Reading the interface of a nanobody against a polyketide cyclase

The target is a polyketide cyclase from Pseudomonadota, possibly a single domain of it: MSFMADDCVFEANAGPDVSGTVFRGRDEVRRGFMRAWQAFPDARWSDARHFISGDRGCSEWIFSGTGVDGKIIEVAGCDLFRFQGDKIAVKNSFRKHRS

The starting binder is a 126-residue nanobody: EVQLVESGGGLVQPGGSLRLSCAASGRTSSIAAMAWFRQAPGQEREFVAGIMWNGDVTLYADSVRGRFTNSRDNSKNTLYLQMNSLRAEDTAVYYCAASKVFSLRTVGEPEGYDYWGQGTLVTVSS

The two are predicted to dock like this:
């Protein structure tokens, strides 16, 4: 968590609100990231491409993994960042939905 | 394509601190993960710490947890390893590694990394 600001915000790619599930502060954000790991123990991010412009950034990737229910997911997605100095203030995550 | 250069190694007494740097150049926009490994004489390379490019995740080997901290500059081109409370067992050549793929299953395995630096020697000696 050393890369996240003290008052950082993680807006997950899913959840009940307009911005998904929102985690605030380093402790909540760490727990939000760990829940994704627990959901997909074999999680993999590939085909990464990122850029930074001023205090904003973007990371594009392919996410894949096998859920605990055995279902396989493979989708393109991205993270949008806002930085505060050299730390992440906001990470806003999105994934494609495959029907 | 991606080149990694470590620096910051040296001789330090037990309990001391060092800060390692890993400078990345080339096609750095495609790096998904970076990590530190170390190799003591007669041993295999051992995972020390890793980071996913997007900052989600910093992973540490149990032997260094609480003593070592990863950090990164705004450009994401330089990864730092702050090493505190150093012990004789931390003596090793430290390598920076990078991969185009981040995988939770292979983050601690050298085979999961596409690019490697030349290494920087850390000696902890009384």
């Amino acid at each position: 968590m050393s890369f996240m600001a003290d008052d950082c915000v993680f807006e997950a790619n899913a959840g009940p609100d307009v911005s998904g599930t929102v985690f605030r502060g380093r402790d909540e954000v760490r727990r939000g990231f760990m829940r994704a790991w627990q959901a997909f123990p074999d999680a993999r991010w590939s085909d990464a491409r990122h850029f930074i412009s001023g205090d904003r950034g973007c990371s594009e990737w392919i996410f894949s993994g096998t859920g605990v229910d055995g279902k396989i997911i493979e989708v393109a997605g991205c993270d949008l960042f806002r930085f505060q100095g050299d730390k992440i203030a906001v990470k806003n995550s999105f994934r494609k939905h495959r029907s | 394509e991606v080149q990694l250069v470590e620096s910051g190694g040296g001789l330090v007494q037990p309990g001391g601190s060092l800060r390692l740097s890993c400078a990345a150049s080339g096609r750095t926009s495609s790096i998904a993960a970076m990590a530190w490994f170390r190799q003591a004489p007669g041993q295999e390379r051992e995972f020390v710490a890793g980071i996913m490019w997007n900052g989600d995740v910093t992973l540490y080997a149990d032997s260094v947890r609480g003593r070592f901290t990863n950090s990164r500059d705004n450009s994401k081109n330089t990864l730092y390893l702050q090493m505190n409370s150093l012990r004789a067992e931390d003596t090793a050549v430290y390598y920076c590694a990078a991969s185009k793929v981040f995988s939770l299953r292979t983050v601690g395995e050298p085979e999961g990394y596409d690019y490697w630096g030349q290494g920087t020697l850390v000696t902890v000696s009384s």

The site spans the target's strands, loops and helical residues. The binder's CDR2 loop lies against a largely aromatic surface that includes Phe3, Trp37, His50 and Phe81, with Asp79 and Lys91 nearby. CDR3 runs along target residues 42 to 46, and CDR1 hydrogen-bonds to the target's His50. Numbering is sequential along each chain and follows no antibody scheme. All structures and binding effects here are computed, not measured.

N54F: keep or toss, binding-wise? Prediction: keep; binding improves. In CDR2, Asn54 hydrogen-bonds to the target's Asp79 and rests on Phe81. Phenylalanine gives up that bond but reaches the target's His50, Phe81 and Phe83, while the binder's Trp53 loses several contacts. A ring probably suits this aromatic patch better than an amide does. N54F joins the running best.

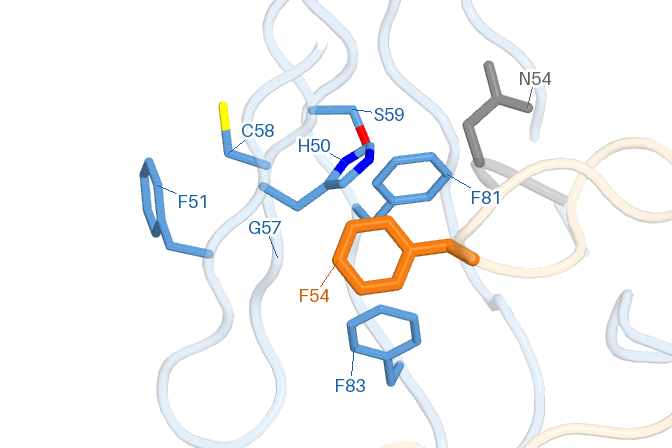
N54F, with the old side chain gray, the new one orange and target residues, including His50, Phe81 and Phe83, blue. The close-ups each come from a single predicted structure, whose polar contacts are dashed; the text follows the consensus of the predictions, so the two can differ.

If G55S were adopted, would it be worth keeping? Prediction: no, binding declines. The binder's Gly55 only grazes the target's Phe3 and Ile88. Serine adds just a brush with Lys91, and neighboring contacts shift, with the binder's Phe54 leaving Phe83. The loop may depend on glycine's flexibility.

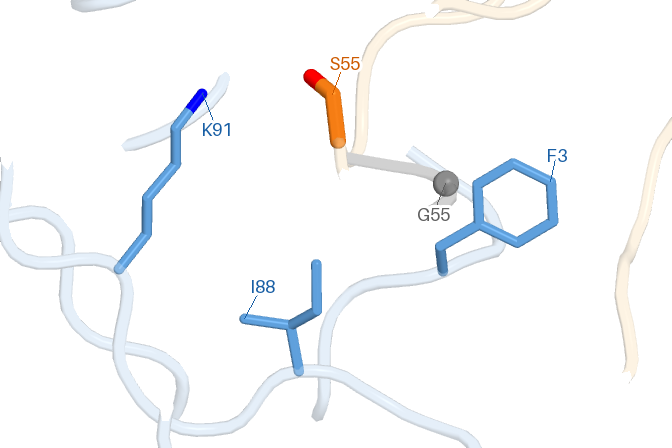
G55S beside the target's Phe3, Ile88 and Lys91.

Verdict on R105E? Prediction: strongly detrimental. In CDR3, Arg105 lightly touches the target's Asp42. With glutamate, the model cannot place the binder reliably. Repulsion between the two acids is a plausible cause.

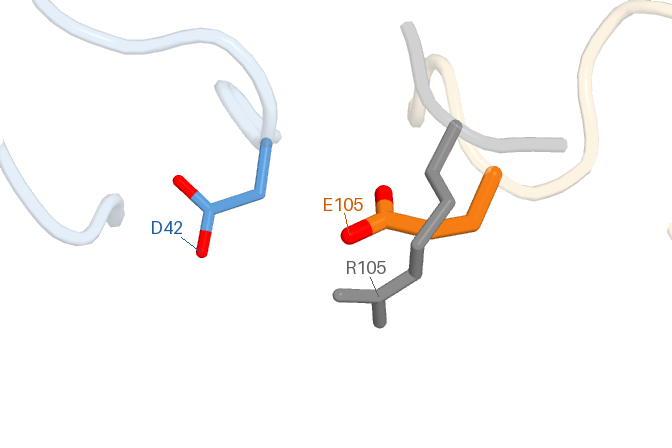
R105E laid onto the earlier design's pose, with the target's Asp42.

Is G55F harmful or helpful to the complex? Prediction: harmful. Unlike glycine, the ring leans on the target's Lys91, but the binder's Asp56 loses its packing against Lys91 and Phe81. The new contact seems to come at a neighbor's expense.

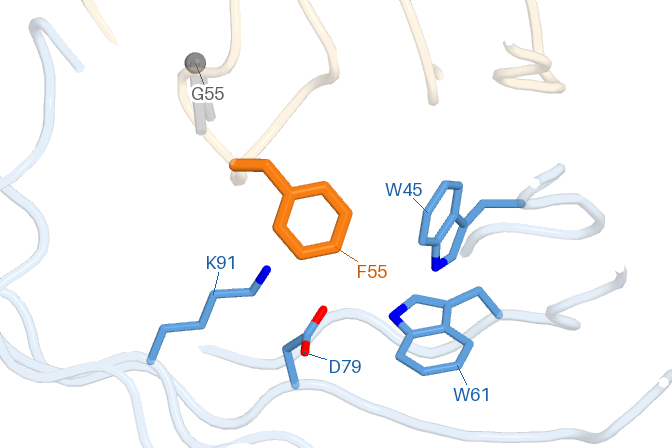
G55F, with the old binder laid onto the new pose, near the target's Trp45, Trp61, Asp79 and Lys91.

Up, down or flat: how does G55I affect binding? Prediction: sharply down. Isoleucine also meets the target's Lys91, while the binder's Asp56 shifts toward Phe3 and Met4, and Phe54 leaves Phe83. Polar, aromatic and branched replacements all fall short, suggesting that this position is best without a side chain.

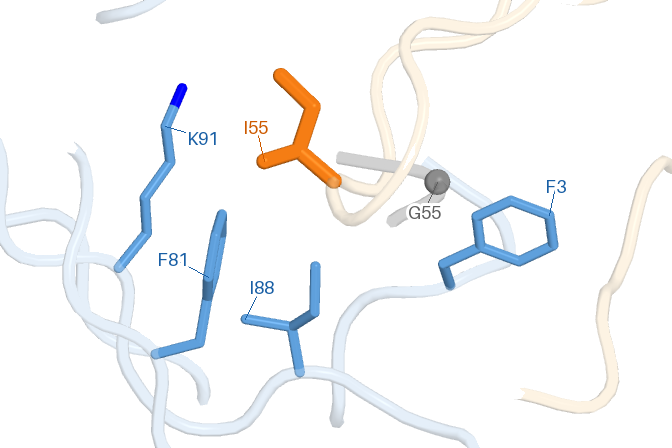
G55I among the target's Phe3, Phe81, Ile88 and Lys91.

Assuming the F54T variant were built, would it beat the running best? Prediction: probably not; it would fall short. Threonine keeps the contact with the target's Phe81 but loses His50 and Phe83. It is likely too small to span the patch.

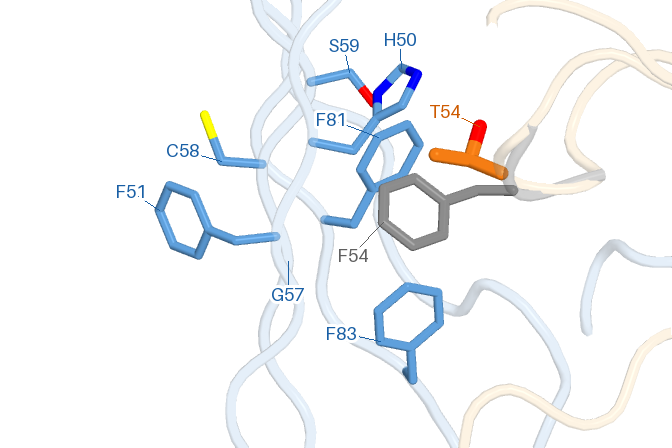
F54T with the target's His50, Phe81 and Phe83.

Keep or toss F102E? Prediction: toss; binding worsens greatly. In CDR3, Phe102 lies against the target's Trp45, and their backbones share a hydrogen bond. Glutamate leaves no dependable model of the complex, presumably because a charge is a poor substitute for a ring against tryptophan.

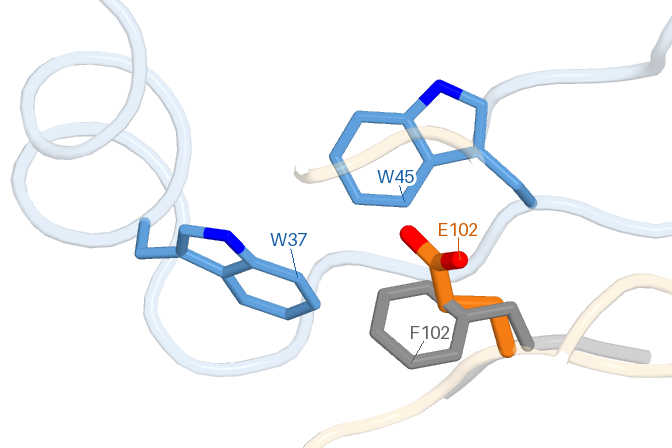
F102E near the target's Trp37 and Trp45.

Would F102W be worth adopting? Prediction: no, binding declines. Tryptophan preserves both the backbone bond and the packing with the target's Trp45, so the contacts do not explain the loss. The larger ring may simply fit less well.

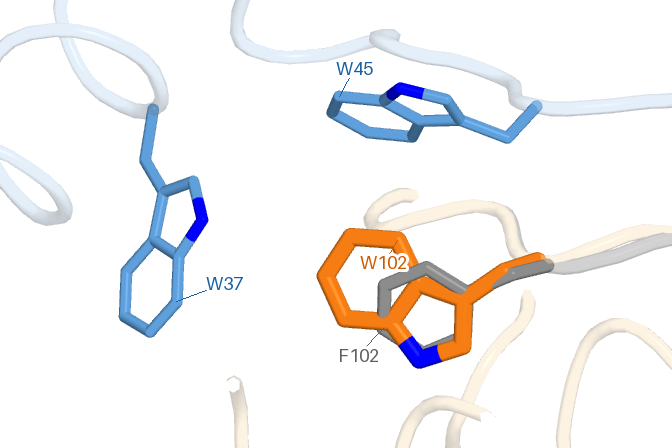
F102W near the target's Trp37 and Trp45.

Verdict on D56S? Prediction: beneficial. In CDR2, Asp56 forms a salt bridge with the target's Lys91 but also sits near the like-charged Asp79. Serine avoids that repulsion and still hydrogen-bonds to Lys91. The binder also resettles, loosening several contacts with the target's Phe3 while its Thr58 pairs backbones with Met4, its Phe47 meets Met1 and its Val57 meets Phe33. The small, neutral side chain may allow this seating. D56S is carried forward alongside N54F.

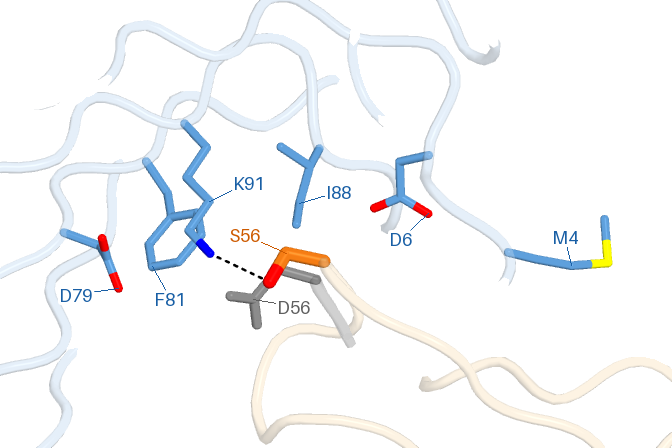
D56S with the target's Met4, Asp79, Phe81 and Lys91.

Does T106S harm or help the complex? Prediction: neither; it is roughly neutral. Neither threonine nor serine at this CDR3 position keeps a lasting contact with the target, so losing a methyl group probably matters little. The running best keeps Thr106.

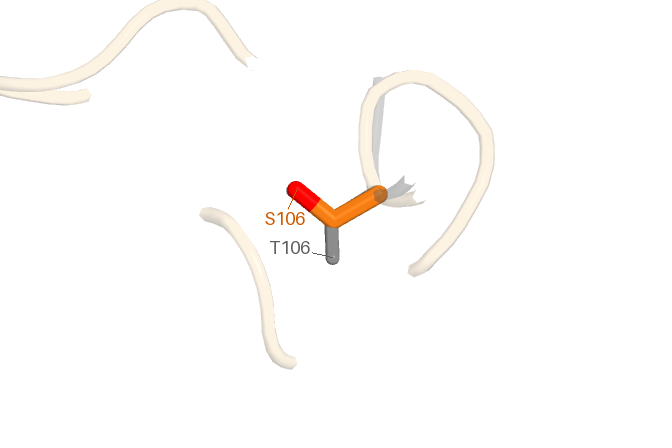
T106S, with no target residue close enough to draw.

Does S103Q send binding up, down or leave it flat? Prediction: down. In CDR3, Ser103 skims the target's Ala43 and Arg44. Glutamine gains packing and a hydrogen bond with Arg44, so the contacts alone do not account for the decline. Pinning down a long, flexible side chain may cost more than the bond returns.

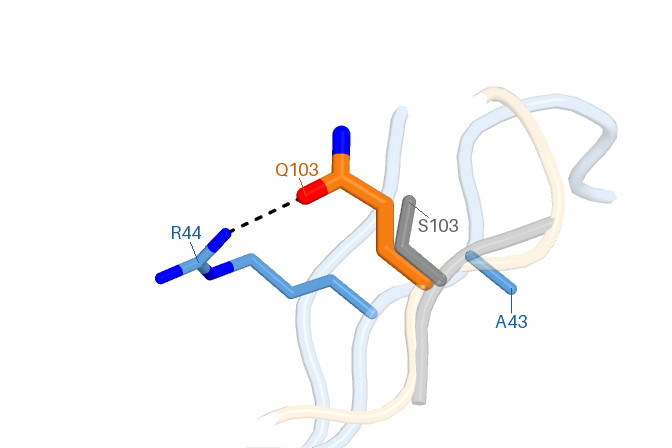
S103Q beside the target's Ala43 and Arg44.

If built, would the S56H variant beat the running best? Prediction: no; it would fall far short. Histidine keeps the hydrogen bond to the target's Lys91 and adds contacts with Phe81 and Ile88. However, the contacts with Met1, Met4 and Phe33 that arrived with serine disappear. Both residues are mostly uncharged, so size is the likelier problem.

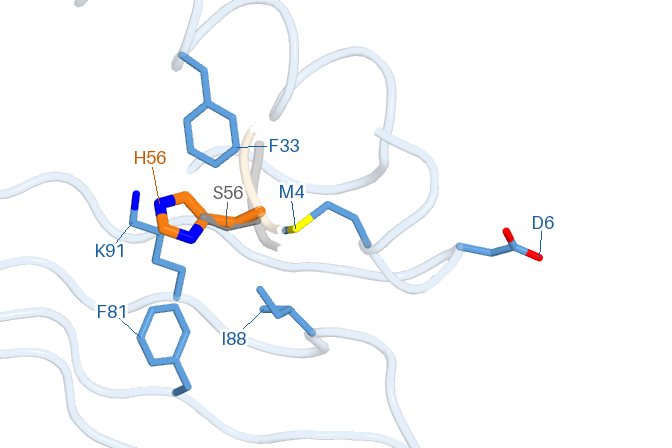
S56H among the target's Met4, Phe33, Phe81, Ile88 and Lys91.

K100L: keep or toss? Prediction: keep; binding improves. Lysine and leucine at this CDR3 position both make only glancing contact with target residues 45 to 48, leaving the gain unexplained by contacts. Leucine might steady the loop, or spare it a partly buried charge. K100L joins N54F and D56S in the running best.

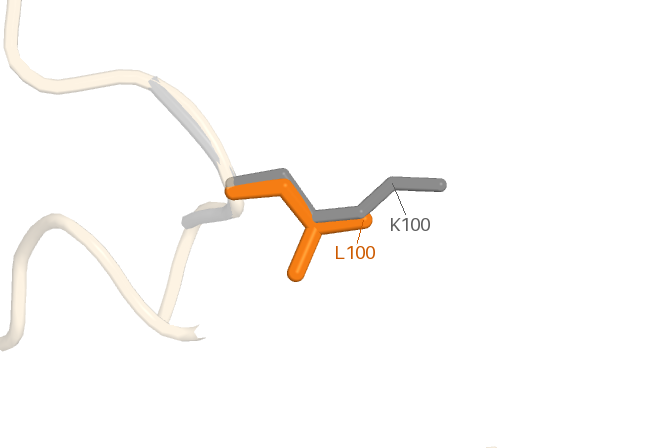
K100L, with no target residue close enough to draw.

If V57Y were adopted, would it be worth keeping? Prediction: no, binding declines. In CDR2, Val57 nestles among the target's Phe3, Phe33 and Trp37. Tyrosine retains only Trp37, and the binder's Thr58 loses its backbone bond to Met4. This spot appears to suit a compact hydrophobic group.

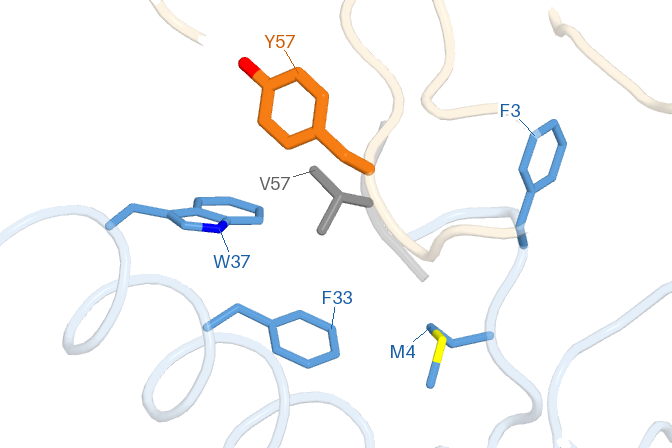
V57Y with the target's Phe3, Met4, Phe33 and Trp37.

Verdict on F54H? Prediction: strongly detrimental. In the running best, Phe54 now touches the target's His50, Ile52 and Phe81. Histidine holds only Phe81, and the binder's Val57 slips off Phe3 and Phe33. Together with the asparagine and threonine results, this suggests that the patch needs a large nonpolar surface, which a polar ring does not supply.

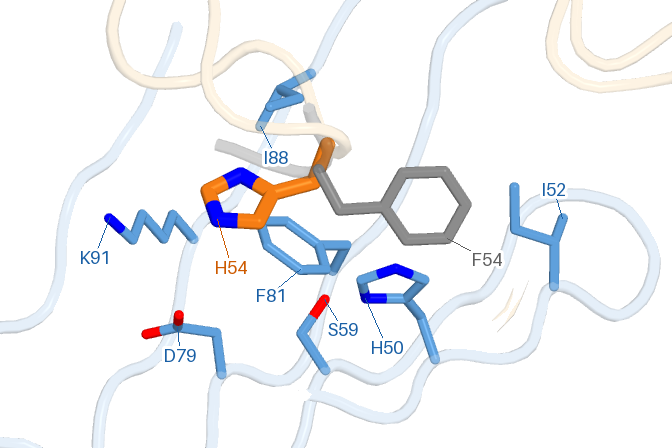
F54H with the target's His50, Ile52 and Phe81.

Is M52Q harmful or helpful? Prediction: very harmful. In CDR2, Met52 presses against the target's Trp45. Glutamine merely brushes Trp45 and Lys91, and the binder's Val57 again leaves Phe3 and Phe33. The two side chains are similar in length, so the amide's polarity is the likely trouble.

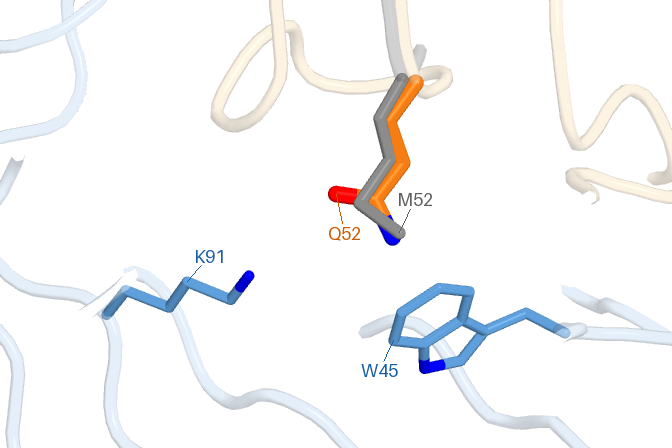
M52Q near the target's Trp45 and Lys91.

Up, down or flat for I31L? Prediction: down. In CDR1, Ile31 hydrogen-bonds through its backbone to the target's His50, and leucine does the same. The contacts offer no explanation, though different branching could alter the loop's own packing.

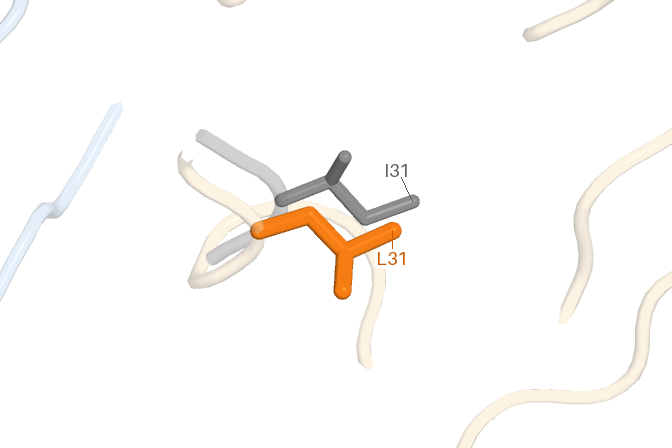
I31L, with no target residue close enough to draw.

The best design overall carries N54F, D56S and K100L. It has a confidently modelled interface and is predicted to bind far better than the start: EVQLVESGGGLVQPGGSLRLSCAASGRTSSIAAMAWFRQAPGQEREFVAGIMWFGSVTLYADSVRGRFTNSRDNSKNTLYLQMNSLRAEDTAVYYCAASLVFSLRTVGEPEGYDYWGQGTLVTVSS

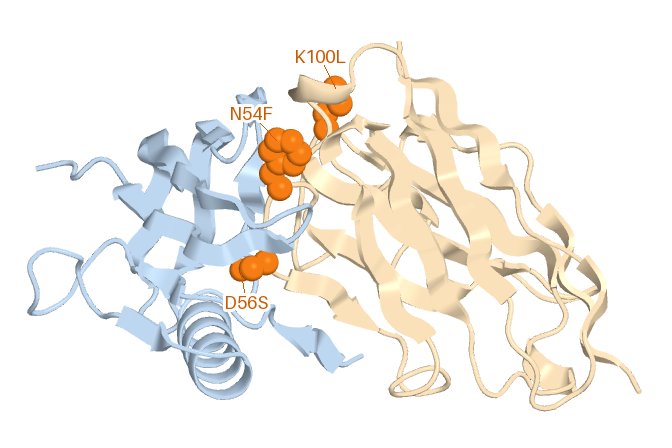
The final complex, with the target pale blue, the binder pale orange and the side chains that differ from the start as orange spheres.

For this target, the predictions favor nonpolar side chains of the right size against its aromatic surface. On the binder, that means Phe54 against the target's His50, Ile52 and Phe81, Met52 and Phe102 against Trp45, and Val57 among Phe3, Phe33 and Trp37. Backbone hydrogen bonds from the binder's Ser29, Thr58, Tyr60, Phe102 and Leu104 to the target's His50, Met4, Ser2, Trp45 and Ala43, respectively, frame these contacts.

They also favor glycine at binder position 55, small serines at 56 and 103, and Arg105, which forms a salt bridge with the target's Asp42 in the final model. Leu100 and Ile31 are preferred for less clear reasons, while position 106 accepts threonine or serine. The changes to avoid are polar replacements at 52, 54 and 102, acids facing the target's Asp42 or Asp79, and extra bulk at 55 to 57, 102 or 103, even when it brings a new contact.